Fitting a nanobody to a bacterial MmcQ/YjbR protein

A surface that mixes oily and charged side chains poses a chemical problem: a binder gains by covering the oily ones, but pays for taking water away from the charged ones unless it supplies polar partners. Our target, a bacterial DNA-binding protein of the MmcQ/YjbR family, offers such a surface on its helices and adjoining loops. All structures and binding changes here are a computer model's predictions, not observations.

The target sequence is: MTASRKGLTFEDIRRIALSFPGVEEGTSYGTPAFRVSRKFITRLHDEGEAMVMRMPFEEREMLMAREPETYFITDHYRDYPTVLVRISAVAEPVFRTLFERNWRAAAAKKHLKEFDGV

The starting nanobody is: QVQLQESGGGLVQPGGSLRLSCAASGLILSDSLMSWYRQAPGKERELVATTIIGADYEQYADSVKGRFTISRDNAKNTVSLQMNSLKPEDTAVYYCNLFIIGLRGISEYWGQGTQVTVSS

Predicted starting complex, target first:
């Protein structure tokens, strides 16, 4: 009965996402989504159990092999460079890194400078 | 390039203890998963224990819970596995693994392994 690995709640996800410069919450396909400069970063999956995140195929395979309870796909995503990240299983520092990585790919130079303190 | 060096393997009697250590060189490791895996002859490699560098996180395989403890040395980039109440089925080569989920990509590194033999 020890606390099994307790990941995050969606409120944790929202707090982390909105801490990044320029990030706004909206919707995508009927669920909450986060964008910067109108560019997609991530969204809550239709069933609410995971975040939908861009992930190159090779890296996705590494994640899914390493932590299959945390990282997975449905058949829909098989041919898209995307991984589902189970909110209840992912550690906060790991999610923060994954979010930052996707945020940096989308963020404007102004936001990058604000975040890096330059 | 990261290099991992295990130490502390050996031969022990059932019920004995061993302490494995893994030293990582070449990188400052933040938010990385550092794990111990083991592989017995004829079996697939299996996860034994995991910690996250810089976080208060530990996870264990069911077969070792209560007997093994993963810990981080205050010296940077060193992780240990304390193995108590050892059983013959714990006999395996134990591997240190570093899994980096970083801003520029995902990387995985393996040590060469250290033999643990539990024999009556």
């Amino acid at each position: 009965m020890t606390a099994s690995r307790k990941g995050l709640t969606f409120e944790d996800i929202r707090r982390i996402a909105l801490s990044f410069p320029g990030v706004e919450e909206g919707t995508s396909y009927g669920t909450p989504a986060f964008r910067v400069s109108r560019k997609f970063i991530t969204r809550l999956h239709d069933e609410g159990e995971a975040m939908v995140m861009r992930m190159p195929f090779e890296e996705r395979e590494m994640l899914m092999a390493r932590e299959p309870e945390t990282y997975f796909i449905t058949d829909h995503y098989r041919d898209y460079p995307t991984v589902l990240v189970r909110i209840s299983a992912v550690a906060e520092p790991v999610f923060r890194t994954l979010f930052e990585r996707n945020w940096r790919a989308a963020a404007a130079k102004k936001h990058l400078k604000e975040f890096d303190g330059v | 390039q990261v290099q991992l060096q295990e130490s502390g393997g050996g031969l022990v009697q059932p019920g004995g203890s061993l302490r494995l250590s893994c030293a990582a060189s070449g990188l400052i490791l933040s938010d990385s998963l550092m794990s111990w895996y083991r592989q017995a002859p004829g079996k697939e490699r299996e996860l034994v224990a995991t910690t996250i560098i810089g976080a208060d996180y530990e996870q264990y395989a069911d077969s070792v819970k209560g007997r093994f403890t993963i810990s981080r040395d205050n010296a940077k980039n060193t992780v240990s596995l304390q193995m108590n109440s050892l059983k013959p089925e714990d006999t395996a080569v134990y591997y240190c693994n570093l899994f980096i989920i970083g801003l520029r990509g995902i990387s995985e590194y393996w040590g060469q392994g250290t033999q643990v033999t539990v024999s009556s």

Numbering runs sequentially along each chain, not by an antibody scheme. Every change is made in the binder, and each variant is compared with the parent sequence, the best design so far. At the start, the binder's third recognition loop, CDR3, lies across the target's Met62, Leu63, Val94 and Leu98, while the binder's Ser35 and Tyr37 hydrogen-bond to the target's Arg66.

Ser107 to Arg, in CDR3, is probably a neutral change. The serine only grazes the target's Met62, and the arginine finds no lasting partner, so the added charge presumably has little to act on. The parent sequence stays.

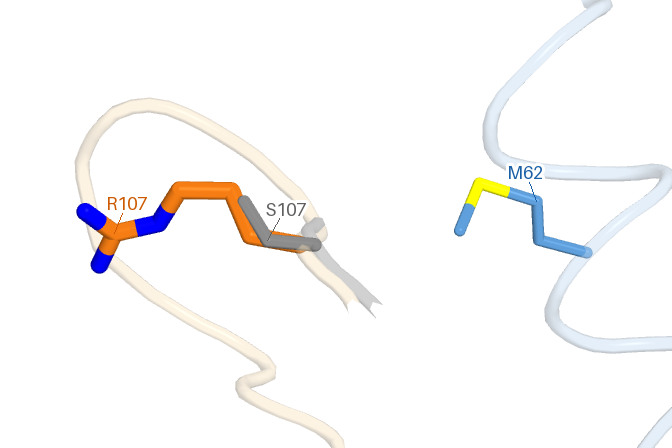
Ser107 to Arg near the target's Met62, with the old side chain gray, the new one orange and target residues blue. These views use one predicted model apiece and draw its polar contacts as dashes; the description keeps to bonds found in a majority of the models.

Asp31 to Ser in CDR1, together with Ile52 to Glu in CDR2, is likely an improvement. Asp31 rests against the target's Pro93, which the serine hardly reaches. Ile52 has no steady contact, whereas the glutamate forms a salt bridge with the target's Arg5. That charge pair is a plausible source of the gain, though neither change is tried alone. Both enter the parent sequence.

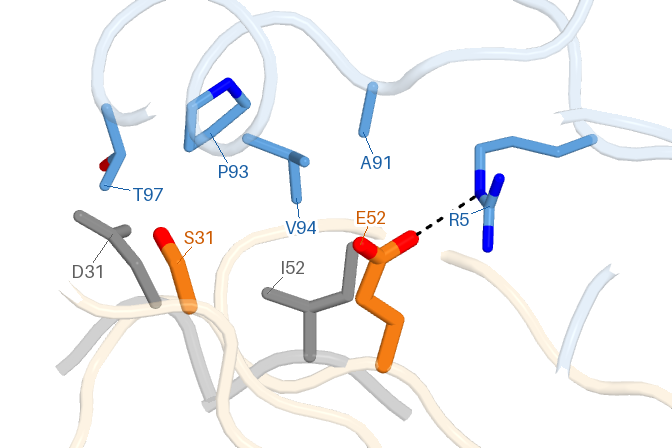
Asp31 to Ser and Ile52 to Glu, with the target's Arg5, Pro93 and Val94.

Evaluating Leu103 to Asp with Ile106 to Asn, both in CDR3, suggests far poorer binding. In the parent sequence, Leu103 lies against the target's Glu100 and Arg101. Ile106 touches the target's Glu59, Met62 and Leu63, and its backbone hydrogen-bonds to that glutamate. The variant cannot be placed reliably on the target, so its contacts are unknown. Losing two oily anchors may be the cause, and both changes are dropped.

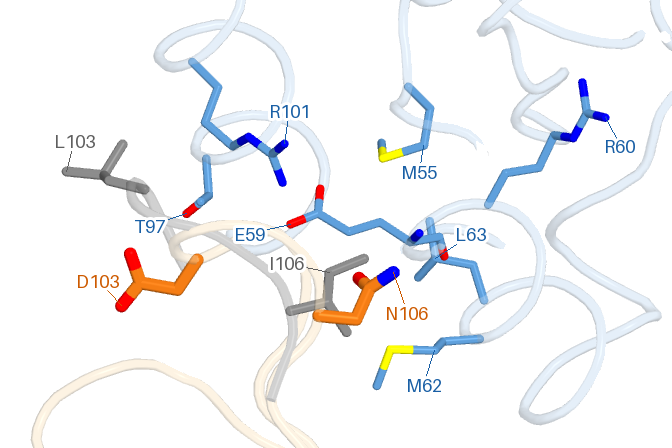
Leu103 to Asp and Ile106 to Asn, laid onto the earlier design's pose beside the target's Glu59, Met62, Leu63 and Arg101.

Once Tyr57 to Gln in CDR2 and Leu103 to Ser are in the sequence, affinity is expected to be much lower. Tyr57 leans on the target's Arg5, and the glutamine meets the target's Lys6 instead. Ser103 only brushes the target's Thr97, Glu100 and Arg101, and is probably too short to replace the leucine. The two effects cannot be separated, and neither change is kept.

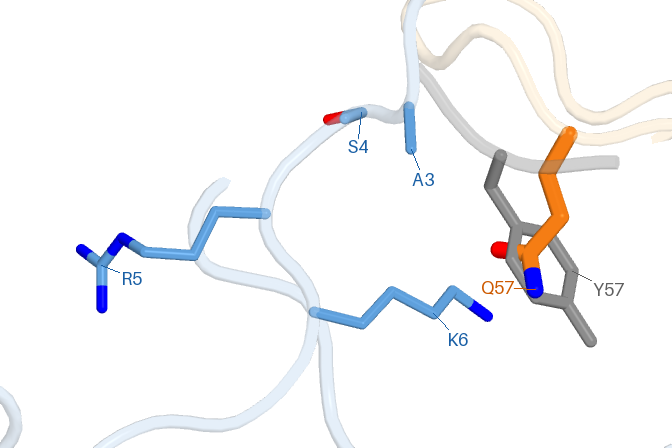
Tyr57 to Gln, with the target's Arg5 and Lys6.

Seemingly, the Phe99 to Leu variant has higher predicted affinity than the parent sequence. In CDR3, the phenylalanine touches the target's Met62, Leu63 and Arg66, and the leucine retains Met62 and Arg66. The binder's Tyr37 now nestles against Arg66, and its Tyr57 leaves the target's Arg5 to hydrogen-bond to the Arg66 backbone. Meanwhile, the binder's Ser35 loses its hydrogen bond, and its Glu52 loses the Arg5 salt bridge and approaches the target's like-charged Glu67. The smaller side chain may let its neighbors settle better around the arginine. Leu99 is carried forward.

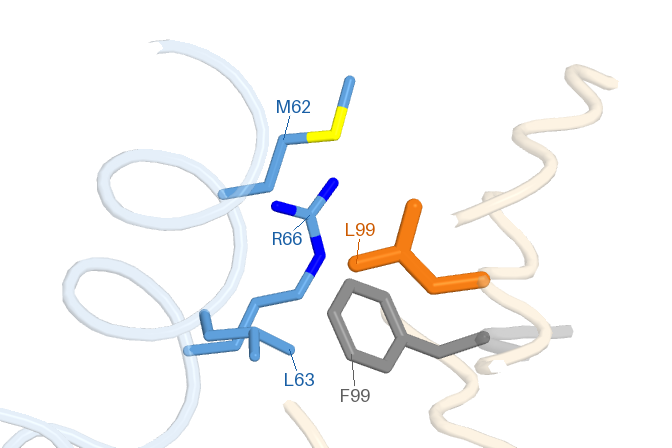
Phe99 to Leu, with the target's Met62, Leu63 and Arg66.

When Ala55 to Ser is introduced into CDR2, modelled binding is essentially unchanged. The alanine skims the target's Ser4 and the serine skims its Lys6, so the new hydroxyl seems to find little use. Ala55 stays.

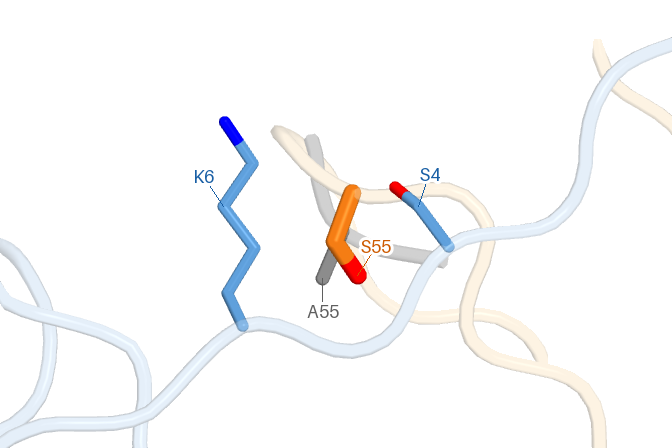
Ala55 to Ser, with the target's Ser4 and Lys6.

Ile101 to Tyr, in CDR3, probably gives a far worse binder. Both side chains touch the target's Leu63, and the tyrosine adds the target's Val94 and Tyr71, hydrogen-bonding to the latter. However, the nanobody shifts, and its Tyr57 and Gln59 lose their holds on the target's Arg66 backbone and Pro68. The ring apparently fits only by displacing the rest of the interface, so Ile101 remains.

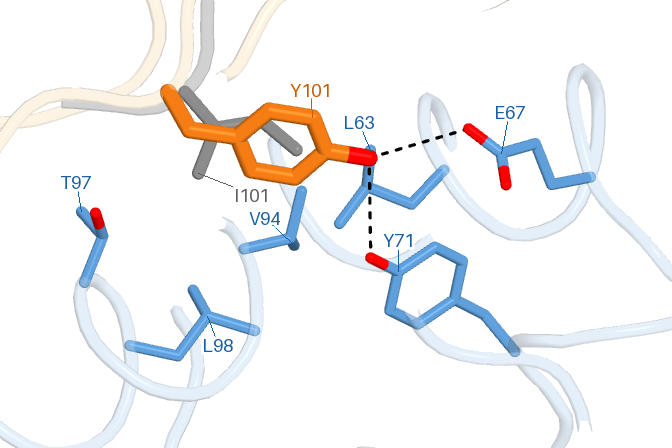
Ile101 to Tyr, with the target's Leu63, Tyr71 and Val94.

Asp56 to Asn, in CDR2, is likely a wash. The aspartate only glances off the target's Ser4, and the asparagine off its Ser4 and Arg5. Charge seems to matter little at this fringe, and the parent sequence stands.

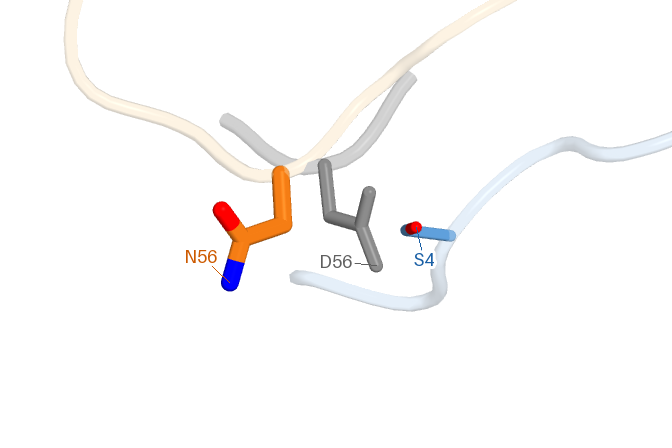
Asp56 to Asn, with the target's Ser4.

Modelling Tyr57 to Glu suggests much poorer binding. The tyrosine covers the target's Arg66 and Glu67 and hydrogen-bonds to the Arg66 backbone. The glutamate gives this up and sits near the target's Glu69, where repulsion is likely. The binder's Thr50, Glu52 and Gln59 close in on Glu67, but Gln59 leaves the target's Pro68. The change is discarded.

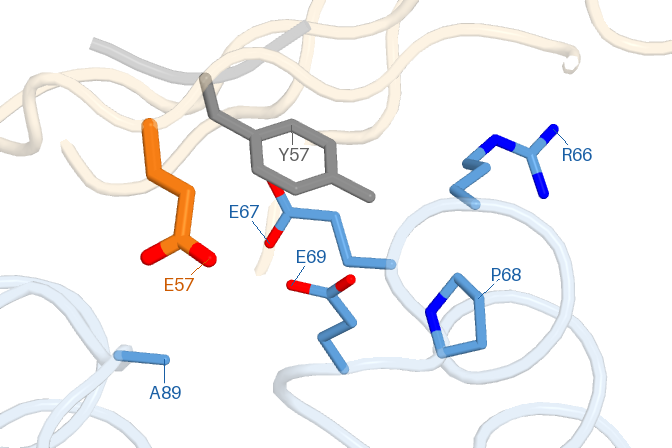
Tyr57 to Glu, with the target's Arg66, Glu67, Pro68 and Glu69.

With Glu52 to His in the sequence, predicted affinity is lower. Histidine replaces the like-charge encounter with the target's Glu67 by a hydrogen bond, and the binder's Ser31 and Ile106 gain contact with the target's Pro93 and Met62, respectively. But the binder's Leu33 and Tyr37 no longer press against the target's Arg66, and its Tyr57 loses the backbone hydrogen bond there. The local repair appears to cost more than it earns, so Glu52 stays.

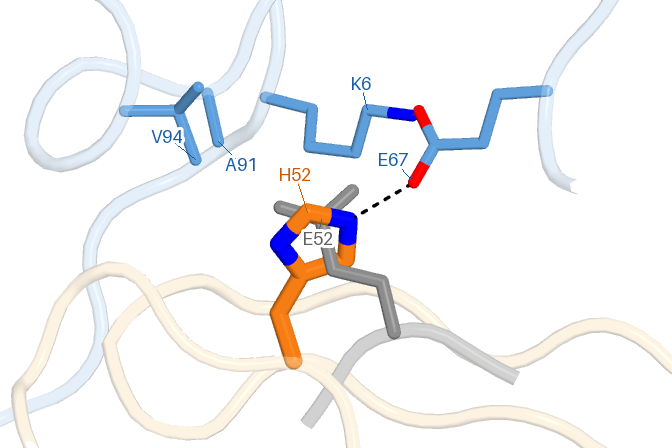
Glu52 to His, with the target's Lys6 and Glu67.

The Leu103 to Ile variant seems, by computation, to have higher affinity than the parent sequence. The isoleucine keeps contact with the target's Glu100 and exchanges its Arg101 for Arg104, while the binder's Ile101 gains the target's Leu98. These long charged side chains have oily stems, and branching nearer the backbone may seat the loop better along them. Ile103 joins the parent sequence.

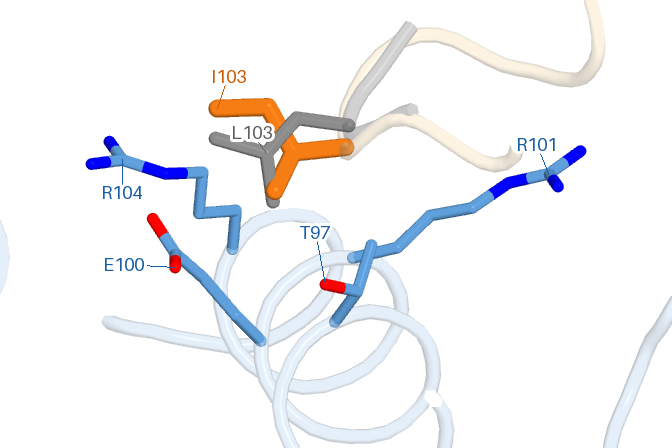
Leu103 to Ile, with the target's Glu100, Arg101 and Arg104.

When Tyr57 to Asp is introduced, predicted binding weakens. The aspartate loses the hydrogen bond to the target's Arg66 backbone and puts a negative charge near the target's Glu67, where the ring lay. The binder's Gln59 leaves the target's Pro68, and its Glu52 loses the salt bridge it now makes with the target's Lys6. This acidic loop seems a poor neighbor for either acid, and Tyr57 is retained.

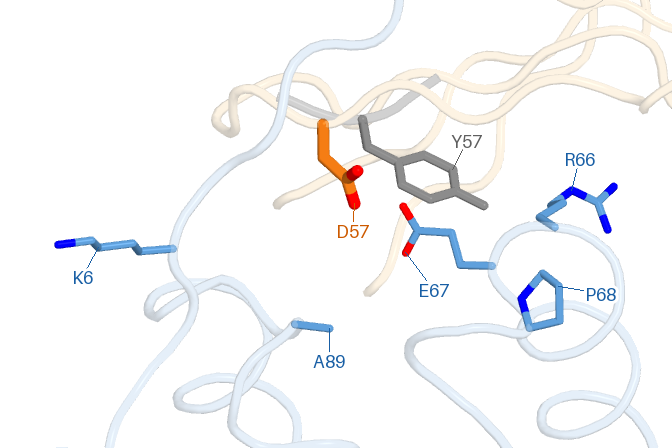
Tyr57 to Asp, with the target's Lys6, Arg66, Glu67 and Pro68.

Leu33 to His in CDR1, with Asn97 to Ile in CDR3, probably makes a much worse binder. Leu33 spans the target's Arg66 and Glu67; histidine keeps only Glu67, hydrogen-bonding to it. Asn97 hydrogen-bonds to Arg66, which isoleucine scarcely touches. The nanobody repositions, gaining contact with the target's Ala3, Arg5 and Met62 but losing its Lys6 salt bridge and the Tyr57 hydrogen bond. Either change could be loosening the grip on Arg66, and neither is kept.

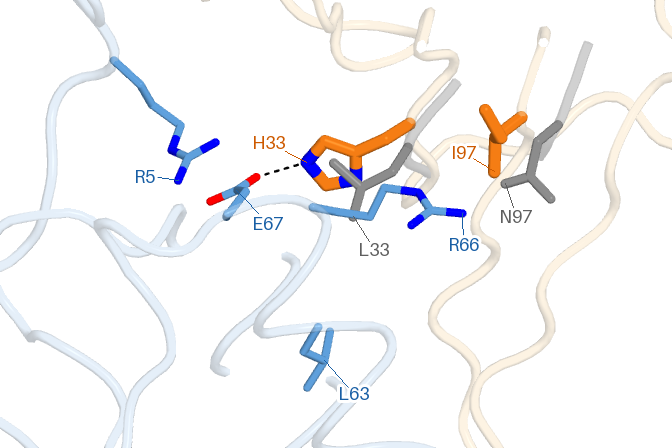
Leu33 to His and Asn97 to Ile, with the target's Arg66 and Glu67.

Ser35 to Glu, in CDR1, is likely a large setback. The serine by now hardly meets the target's Arg66, and the glutamate forms a salt bridge with it. Yet the binder's Leu33 and Tyr37 lose their snug fit against that arginine, while its Glu52 switches from the target's Lys6 to Arg5, which its Tyr57 also reaches. A charge pair apparently cannot pay for disturbing this enclosure. Ser35 stays.

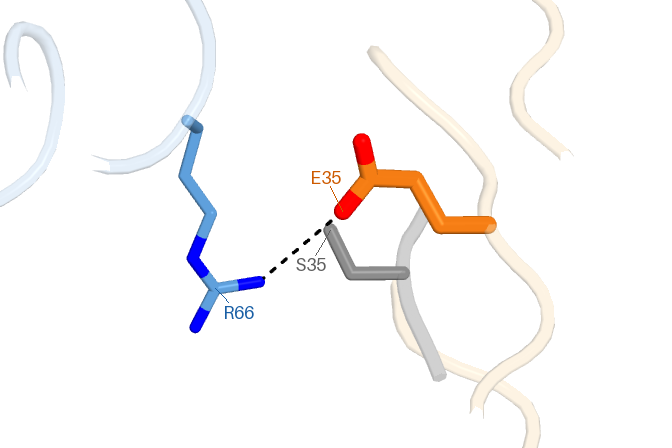
Ser35 to Glu, with the target's Arg66.

Assessing Leu33 to Tyr suggests far poorer binding. The tyrosine abandons the target's Arg66 and Glu67 for its Thr97, the nanobody moves, and the binder's Gln59 loses the target's Pro68. The ring is probably too bulky for the leucine's place, and it is rejected.

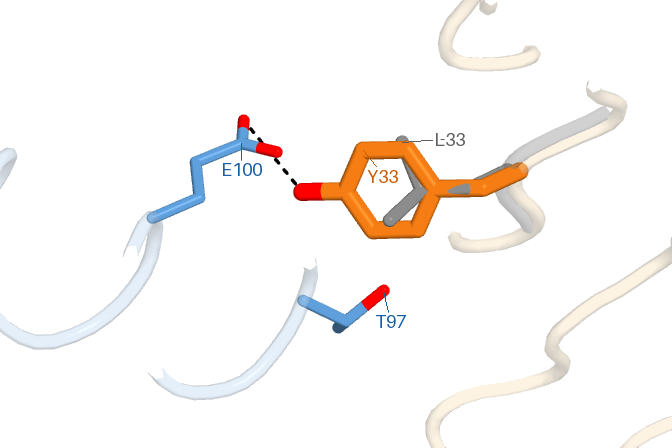
Leu33 to Tyr, with the old binder laid onto the new pose beside the target's Thr97 and Glu100.

Once Leu33 to Gly and Ile103 to Val are in place, computed affinity is much lower. Glycine offers the target's Arg66 a backbone hydrogen bond but no side chain to cover it or the neighboring Glu67. The binder's Ser35 and Thr50 also bond to Arg66, but its Tyr37 lets go and its Glu52 loses the target's Lys6. Valine keeps the target's Glu100 but not its Arg104. Either truncation may be costly, and both are dropped.

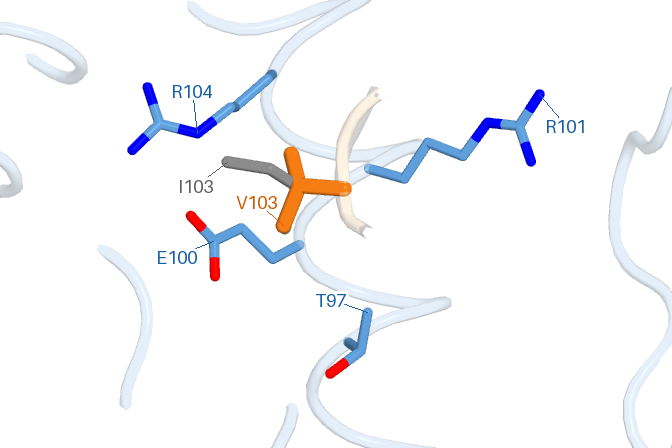
Ile103 to Val, with the target's Glu100, Arg101 and Arg104.

The best design overall carries Asp31 to Ser, Ile52 to Glu, Phe99 to Leu and Leu103 to Ile. Its interface is modelled with confidence, and it is predicted to bind far better than the starting nanobody.

Its sequence is: QVQLQESGGGLVQPGGSLRLSCAASGLILSSSLMSWYRQAPGKERELVATTEIGADYEQYADSVKGRFTISRDNAKNTVSLQMNSLKPEDTAVYYCNLLIIGIRGISEYWGQGTQVTVSS

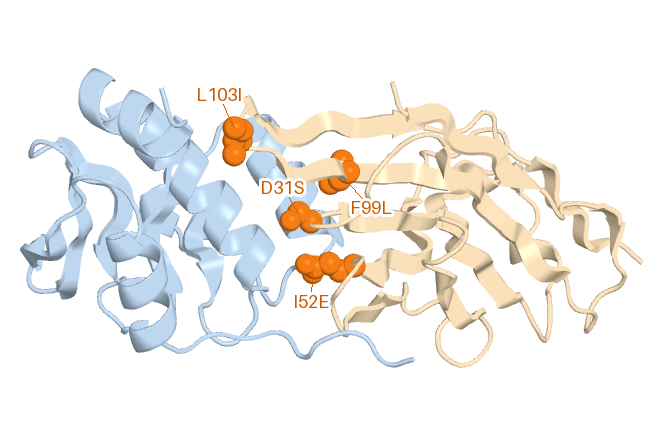
The final complex, with the target pale blue, the binder pale orange and the side chains that differ from the start as orange spheres.

The predictions favor a binder that encloses the target's Arg66 with both oily and polar groups. The binder's Leu33, Thr50 and Leu99 flank it, Tyr37 and Asn97 hydrogen-bond to it, Glu108 pairs with its charge, and Tyr57 bonds to its backbone. They also favor medium-sized aliphatic side chains in CDR3: Leu99, Ile101 and Ile106 over the target's Met62, Leu63 and Leu98, and Ile103 along its Glu100 and Arg104. Glutamate is preferred to histidine at binder position 52, within reach of the target's Lys6, while positions 55, 56 and 107 tolerate the changes tried.

The predictions disfavor aromatic rings at binder positions 33, 99 and 101, acids at 35 and 57, and probably small polar residues at 103. Above all, they disfavor a new hydrogen bond or salt bridge that comes at the expense of the fit around the target's Arg66.